A tryptophan on a helix marked one side of this site, which ran across neighboring strands to a loop bearing a leucine and was edged with acidic residues. The target was a PH domain-containing protein from Halolamina, possibly a single domain of it, and the binder a 64-residue minibinder. All structures were modeled, and every outcome is a prediction drawn from those models rather than a measurement.

Target sequence: MVRRTEETEERVDSRPSDSDKQGWIATLEELHALAEERRADGWTVLTTQAGDTAPVPPETGDTDRFGLVHVVPGDDADELTELLADGTIDEFEAYRRTVNATCFLITELRDTERRECVLVATAYDLGEADALASHAADVGHIYTRIRRLDGTPVAEIRHEAYEKLLPASTTE

Starting binder: MSRFLSDEDIERLASRLPRRPSLEAIQRLYREVGVDEDEFFLILSYIRNGGDFELAYALYRRRR

Modelled complex:
């Protein structure tokens, strides 16, 4: 009888250091400062803190939707769905800072016609992004994907200037 | 502020995930726990903040 092997990967100790905690606090301070600045400039702003972000290369996810996948709170997902129902994201910007092996990232998604923007704050592990970064270098783009905890898709935005979201691969 | 999971329950559940869990692992645990979406995000915040309940709770409440 062939038994399915239960796969239990050894976990890397990933408890955040004091500098990682400070990096996250600084990221949230920047998130709020950006939101205030945009609102003062006449933008409607939705901010969200992703509860988790996974770099997803083609082989571990859908081949067509490789990128950074953010899981966001349900209230934010609802607001984002309403914002995107009548609009089109046509510009993006990224603000990132690396501390140790952690990339702290704010992704700004803009609808310039409606003057609406979404700011997504997150952190992801650079060591888990190598496969995605290598694939992005080959094809020239990645996606930002936003979803709910239950997997319901909320948004999917293709990025040509993917390097704003990912540091260059260090292989080669 | 009312929570349905004790601090001990949050610690136990968080220990089943690495710091940056896969999407499948998050979905599996969410379905297993059976708490509402917002309460589950408190578990995720706890993991990100190194098991610091005071910080996790404060930062989660300021997300808006």
């Amino acid at each position: 009888m062939v038994r399915r092997t239960e796969e239990t990967e050894e976990r890397v100790d990933s408890r955040p250091s004091d500098s990682d905690k400070q990096g996250w606090i600084a990221t949230l301070e920047e998130l709020h400062a950006l939101a205030e600045e945009r609102r003062a400039d006449g933008w409607t702003v939705l901010t969200t803190q992703a509860g988790d972000t996974a770099p997803v290369p083609p082989e571990t996810g859908d081949t067509d939707r490789f990128g950074l996948v953010h899981v966001v709170p349900g209230d934010d997902a609802d607001e984002l769905t309403e914002l995107l129902a009548d609009g089109t994201i046509d510009e993006f910007e990224a603000y990132r800072r690396t501390v140790n092996a952690t990339c702290f990232l704010i992704t700004e998604l803009r609808d310039t016609e409606r003057r609406e923007c979404v700011l997504v704050a997150t952190a992801y592990d650079l060591g888990e992004a190598d496969a995605l970064a290598s694939h992005a270098a080959d094809v020239g783009h990645i996606y930002t994907r936003i979803r709910r905890l239950d997997g319901t898709p909320v948004a999917e935005i293709r990025h040509e200037a993917y390097e704003k979201l990912l540091p260059a691969s260090t292989t080669e | 502020m009312s929570r349905f999971l004790s601090d001990e329950d949050i610690e136990r559940l968080a220990s089943r995930l690495p710091r940056r869990p896969s999407l499948e692992a998050i979905q599996r645990l969410y379905r297993e726990v059976g708490v509402d979406e917002d309460e589950f995000f408190l578990i995720l915040s706890y993991i990100r903040n190194g098991g610091d309940f005071e910080l996790a709770y404060a930062l989660y409440r300021r997300r808006r």

The first design made Arg48Asn in the binder's third helix, where arginine lay against target Trp24 and hydrogen-bonded to the Ala50 backbone. Predicted affinity stayed about the same. Asparagine gave up both contacts but bonded to the target's Gly51 backbone, perhaps a fair exchange. The starting binder remained the running best.

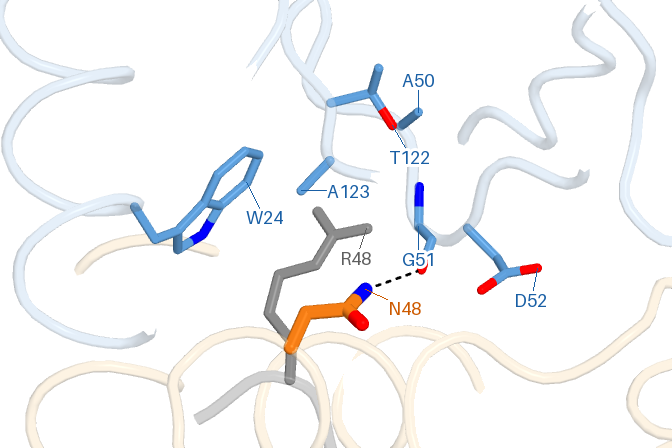
Arg48Asn near target Trp24, Ala50 and Gly51, with the old side chain gray, the new one orange and target residues blue. In every panel, a dashed line is a polar contact in that particular model; some don't hold up in repeat predictions, and the text doesn't count them.

Next came Tyr30Ile in the second helix and Arg63Gln in the tail, replacing residues that rested on target Leu149 and Gln49, respectively. The predicted affinity class was severely compromised. The model could not place this binder reliably; either shorter side chain may have fallen short of its partner.

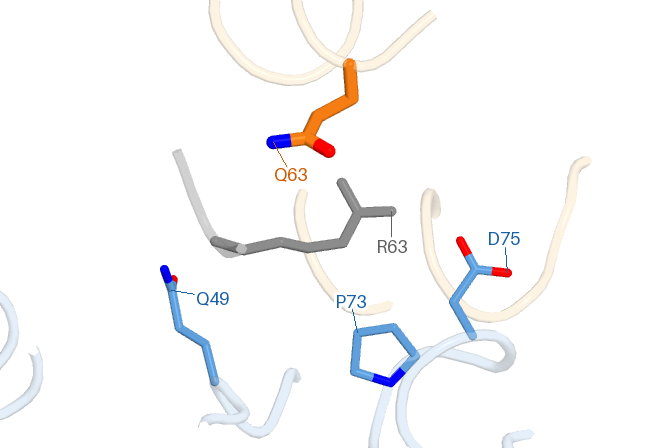
Arg63Gln overlaid on the earlier pose, near target Gln49 and Asp75.

Arg20Asn changed a loop residue that grazed target Asp125 and its neighbors, while Glu37Tyr replaced a third-helix residue that paired with target Arg148 and touched Leu149. On the target, the pair was a probable large impairment. No convincing complex emerged, and the two mutations could not be judged separately.

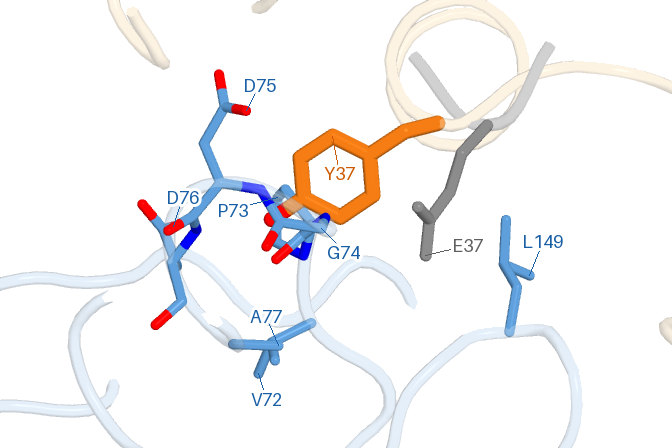
Glu37Tyr overlaid on the earlier pose, near target Pro73, Gly74 and Leu149.

Gln27Leu, at a second-helix position skimming the target's Leu149 loop, was combined with Arg48Val, at the contact with target Trp24 and Ala50. The variant was predicted to be strongly affinity-reducing. Its placement was uncertain. Unlike arginine or asparagine, valine has no side-chain hydrogen-bond donor, which may have contributed.

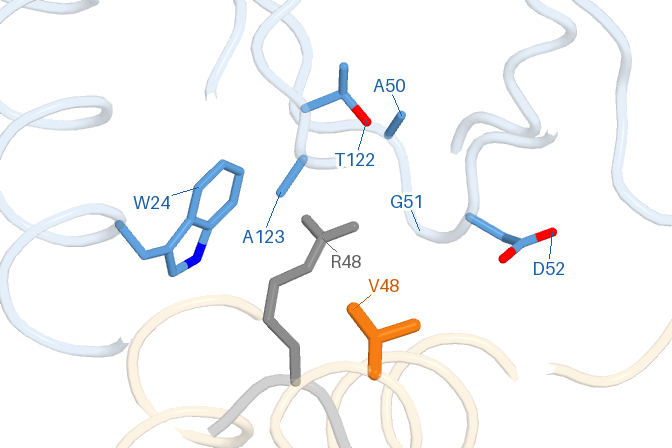
Arg48Val near target Trp24, Ala50 and Gly51.

Ile26Gln altered a second-helix residue packed against target Asp52. Predicted affinity went down. Glutamine kept the packing and added a hydrogen bond to Asp52, but binder Glu37 traded target Arg148 and Leu149 for the Gly74 backbone. The new bond may not have repaid the cost of burying a polar group.

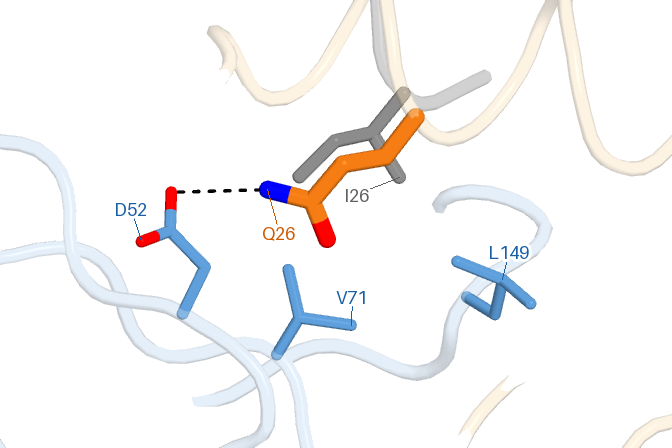
Ile26Gln near target Asp52, Val71 and Leu149.

Glu37Asp shortened the partner of target Arg148, and Phe41Gln replaced a third-helix ring covering target Gly51, Val71, Val72, Pro73 and Leu149. The predicted affinity class improved, making this the running best. Asp37 touched Pro73 and bonded to the Gly74 backbone, while Gln41 kept only Pro73 and Leu149. Binder Tyr30 also reached target Asp150, so a broader resettling may have helped.

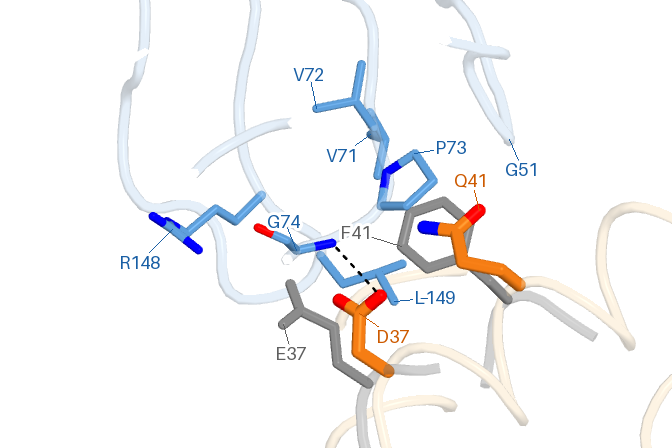
Phe41Gln and Glu37Asp near target Val71, Pro73, Gly74 and Leu149.

Asp37Val then changed the residue lying against target Pro73 and Gly74. A large impairment on the target was predicted. The binder no longer docked convincingly, plausibly because valine, though similar in size, cannot accept a hydrogen bond from the target backbone.

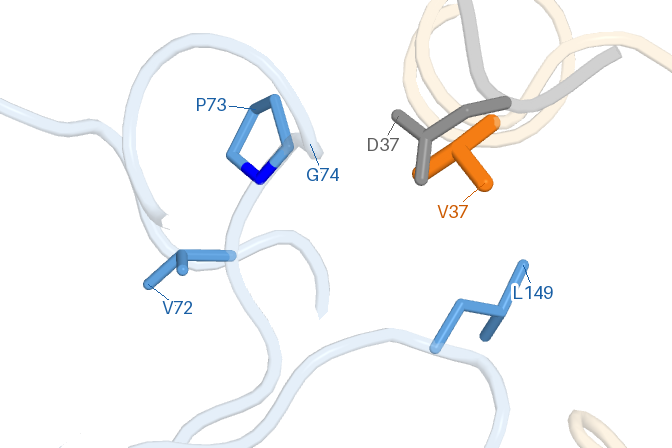
Asp37Val near target Pro73 and Gly74.

Pro21Lys altered a loop residue brushing target Asp52. With it came Leu59Glu in the fourth helix, where leucine met target Leu28 and bonded through its backbone to Gln49. In the modeled complex, the change was sharply affinity-reducing. No dependable pose was found; a charge facing Leu28 or a loosened loop could have been responsible.

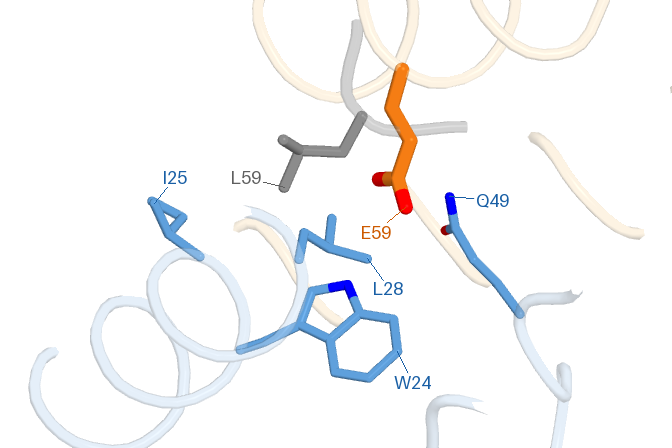
Leu59Glu near target Trp24, Ile25, Leu28 and Gln49.

Arg19Lys, Leu44Ala, Arg48Ala and Arg63Ser came together. Arg19 had grazed target Pro16 from a loop, Leu44 covered Gly51 from the third helix, Arg48 met Trp24 and Ala50, and Arg63 lay on Gln49. Predicted affinity fell steeply. The binder had no settled position, probably because so much contact surface was trimmed at once.

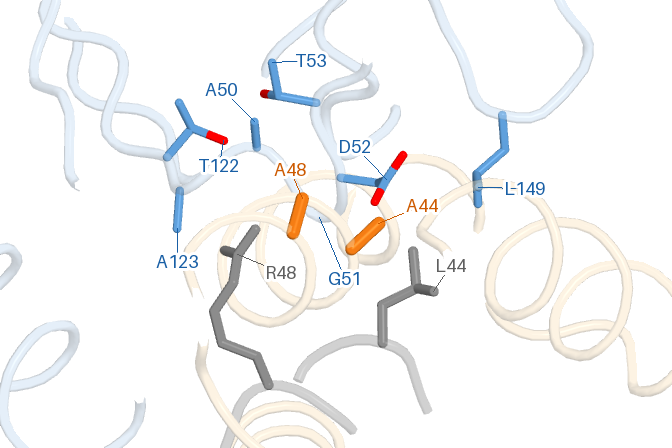
Arg48Ala and Leu44Ala overlaid on the earlier pose, near target Ala50 and Gly51.

In the fourth helix, Leu59Phe enlarged the partner of target Leu28, and Tyr60Asp replaced a residue with no lasting target contact. The predicted affinity class was badly compromised. Docking was unreliable: the ring might have crowded Leu28, or aspartate might have unsettled the helix.

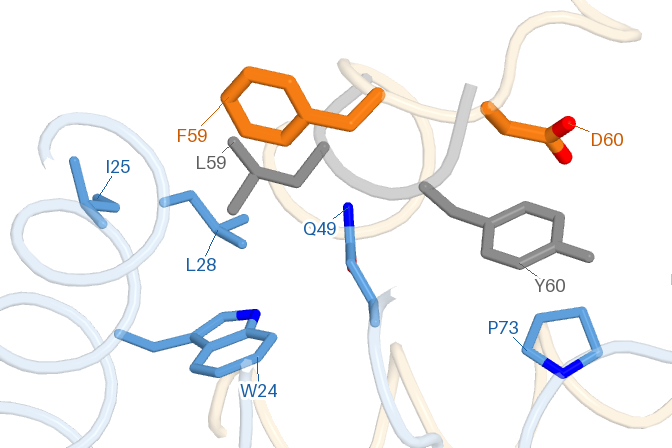
Leu59Phe and Tyr60Asp overlaid on the earlier pose, near target Ile25, Leu28 and Gln49.

Asp36Ser changed a loop residue just before the third helix that made no persistent target contact. It was a probable improvement and became the running best. Serine also stayed clear of the target, although binder Arg63 gained a backbone hydrogen bond to target Thr47. Local contacts did not explain the gain; shedding negative charge may have suited this acidic target.

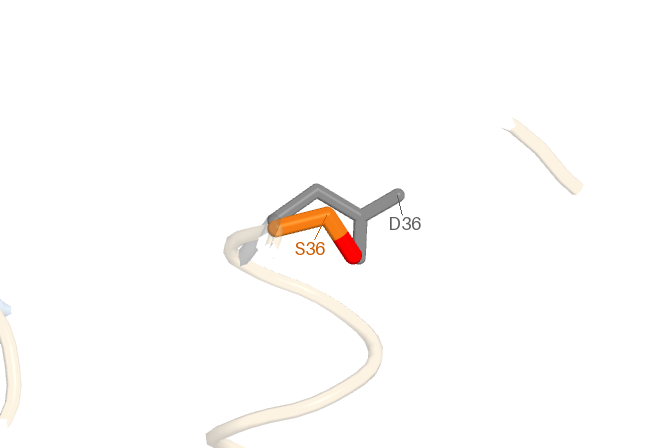
Asp36Ser, with no target residue close enough to draw.

Leu23Pro changed a second-helix residue resting on target Ala54 and Val69. Alongside it, Gln41Phe replaced the glutamine that touched target Pro73 and Leu149 and now bonded to the Val72 backbone. The variant was predicted to be affinity-reducing. Proline kept both contacts and added target Arg147, and phenylalanine regained its broad footprint. However, the glutamine's bond vanished, as did backbone bonds from binder Leu59 and Arg63, which may have outweighed the packing.

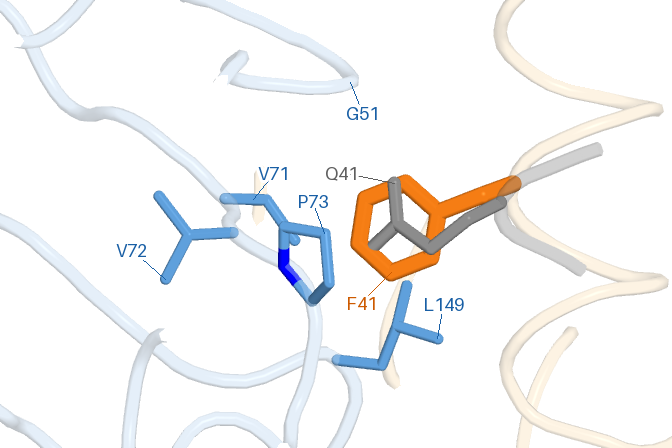
Gln41Phe near target Gly51, Val71, Val72, Pro73 and Leu149.

Arg19Leu, Pro21Gln, Asn49Ser and Arg64Gln all replaced residues with glancing contacts: the first two near target Arg3, third-helix Asn49 near Lys21 and Trp24, and terminal Arg64 near Asp75. Predicted affinity went down sharply. The complex was poorly defined. Such light contacts explained little, though losing two arginines could have weakened attraction to the acidic surface.

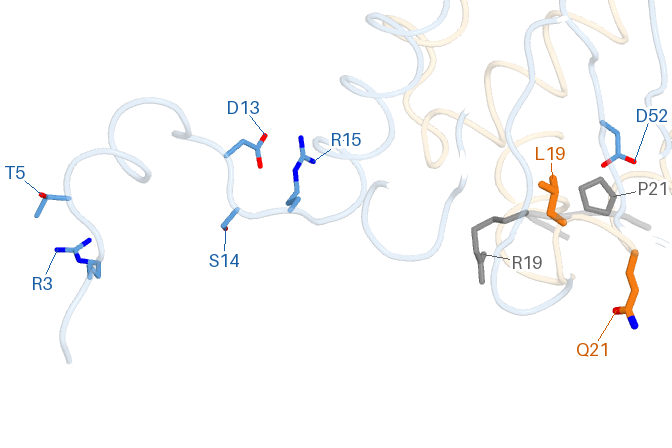
Arg19Leu and Pro21Gln near target Arg3, Asp13 and Asp52.

Arg62Leu altered a fourth-helix residue whose backbone bonded to target His32. The predicted affinity class was heavily compromised. No trustworthy pose remained. Leucine retains the same backbone, so that contact offered no clear explanation; a greasy side chain may simply have been unwelcome here.

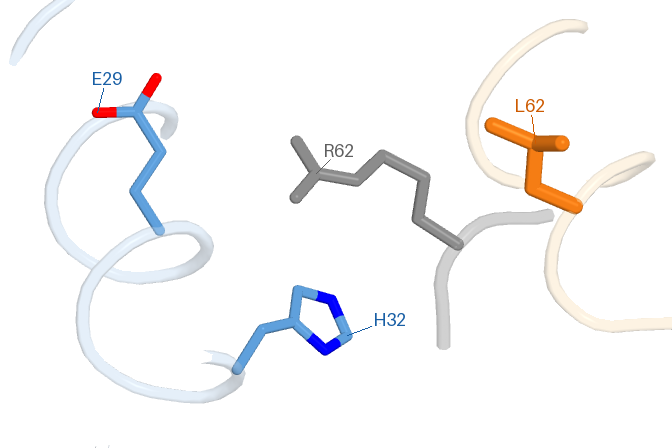
Arg62Leu overlaid on the earlier pose, near target Glu29 and His32.

Leu23Pro and Gln41Phe returned, facing the same target patches, with Arg20Phe and Arg61Leu. Arg20 had been lying on target Val2 and Arg3, while fourth-helix Arg61 had no regular partner. The combination was a probable improvement and became the running best. Phe20 settled on target Tyr124 and Asp125, Pro23 and Phe41 filled their patches, and binder Arg19 paired with target Asp20. Since Leu23Pro and Gln41Phe had lost ground by themselves, the added pair made the difference. The new ring contact was the likelier cause, as Leu61 stayed off the target, but neither was tested alone.

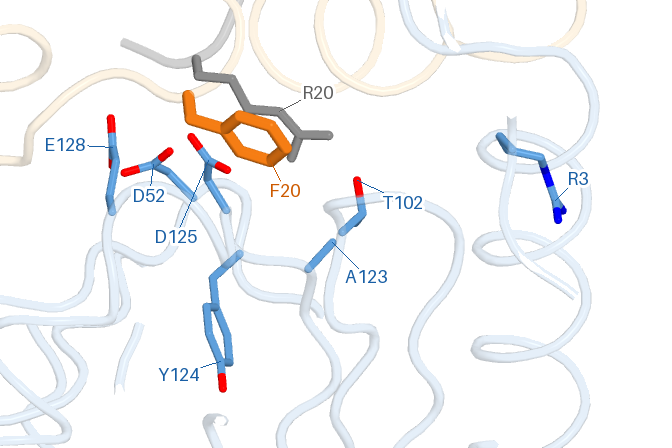
Arg20Phe near target Arg3, Tyr124 and Asp125.

Leu42Met changed a third-helix residue with no sustained target contact, and Arg62Asn one that now only brushed target His32. This variant was predicted to be affinity-enhancing and was kept. Neither new side chain engaged the target, but binder Arg63 gained a salt bridge to target Asp75, suggesting an indirect effect on the tail. Evidently position 62 did not require arginine.

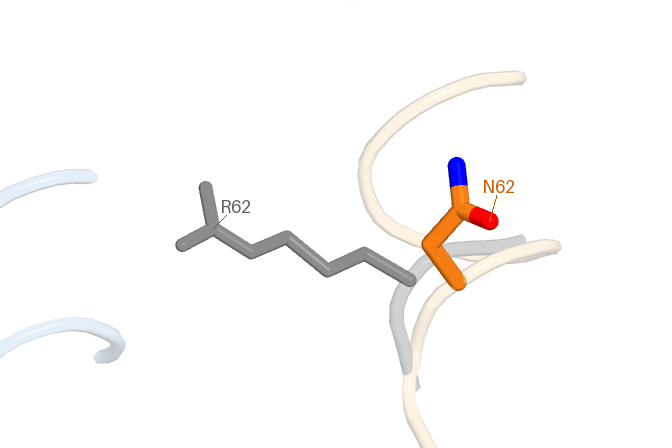
Arg62Asn, with no target residue close enough to draw.

That design was the best overall, with a confidently modeled interface and far better predicted binding than the start. It carried Arg20Phe, Leu23Pro, Asp36Ser, Glu37Asp, Leu42Met, Arg61Leu and Arg62Asn, with Phe41 restored.

Final binder: MSRFLSDEDIERLASRLPRFPSPEAIQRLYREVGVSDDEFFMILSYIRNGGDFELAYALYLNRR

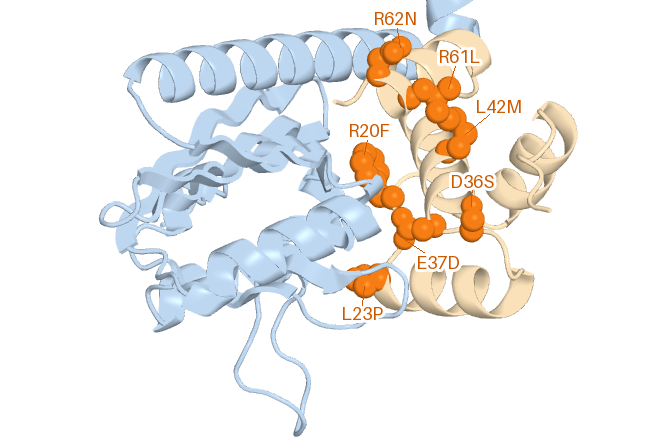
The final complex, with the target pale blue, the binder pale orange and side chains differing from the start as orange spheres.

The predictions favored a largely nonpolar center: binder Tyr30, Phe40 and Phe41 around target Leu149, Leu44 over Gly51, and isoleucine rather than glutamine at binder position 26. Glutamine also served at position 41. On the flanks, the favored arrangement put binder Phe20 against target Tyr124, Pro23 on Ala54 and Val69, and Leu55 and Leu59 against Ile25 and Leu28.

Among polar positions, the models favored aspartate at binder 37 for the target's Gly74 backbone and a hydrogen-bond donor at binder 48 for the backbone around Gly51. Binder Arg19, Arg63 and Arg64 met the acidic rim at target Asp20, Asp75, Asp76 and Glu79. The clearest things to avoid were valine at binder 37, leucine at 62 and, less severely, glutamine at 26, with serine preferred to aspartate at 36. Replacing Leu59 or stripping several arginines also looked risky, though only as part of combined mutations.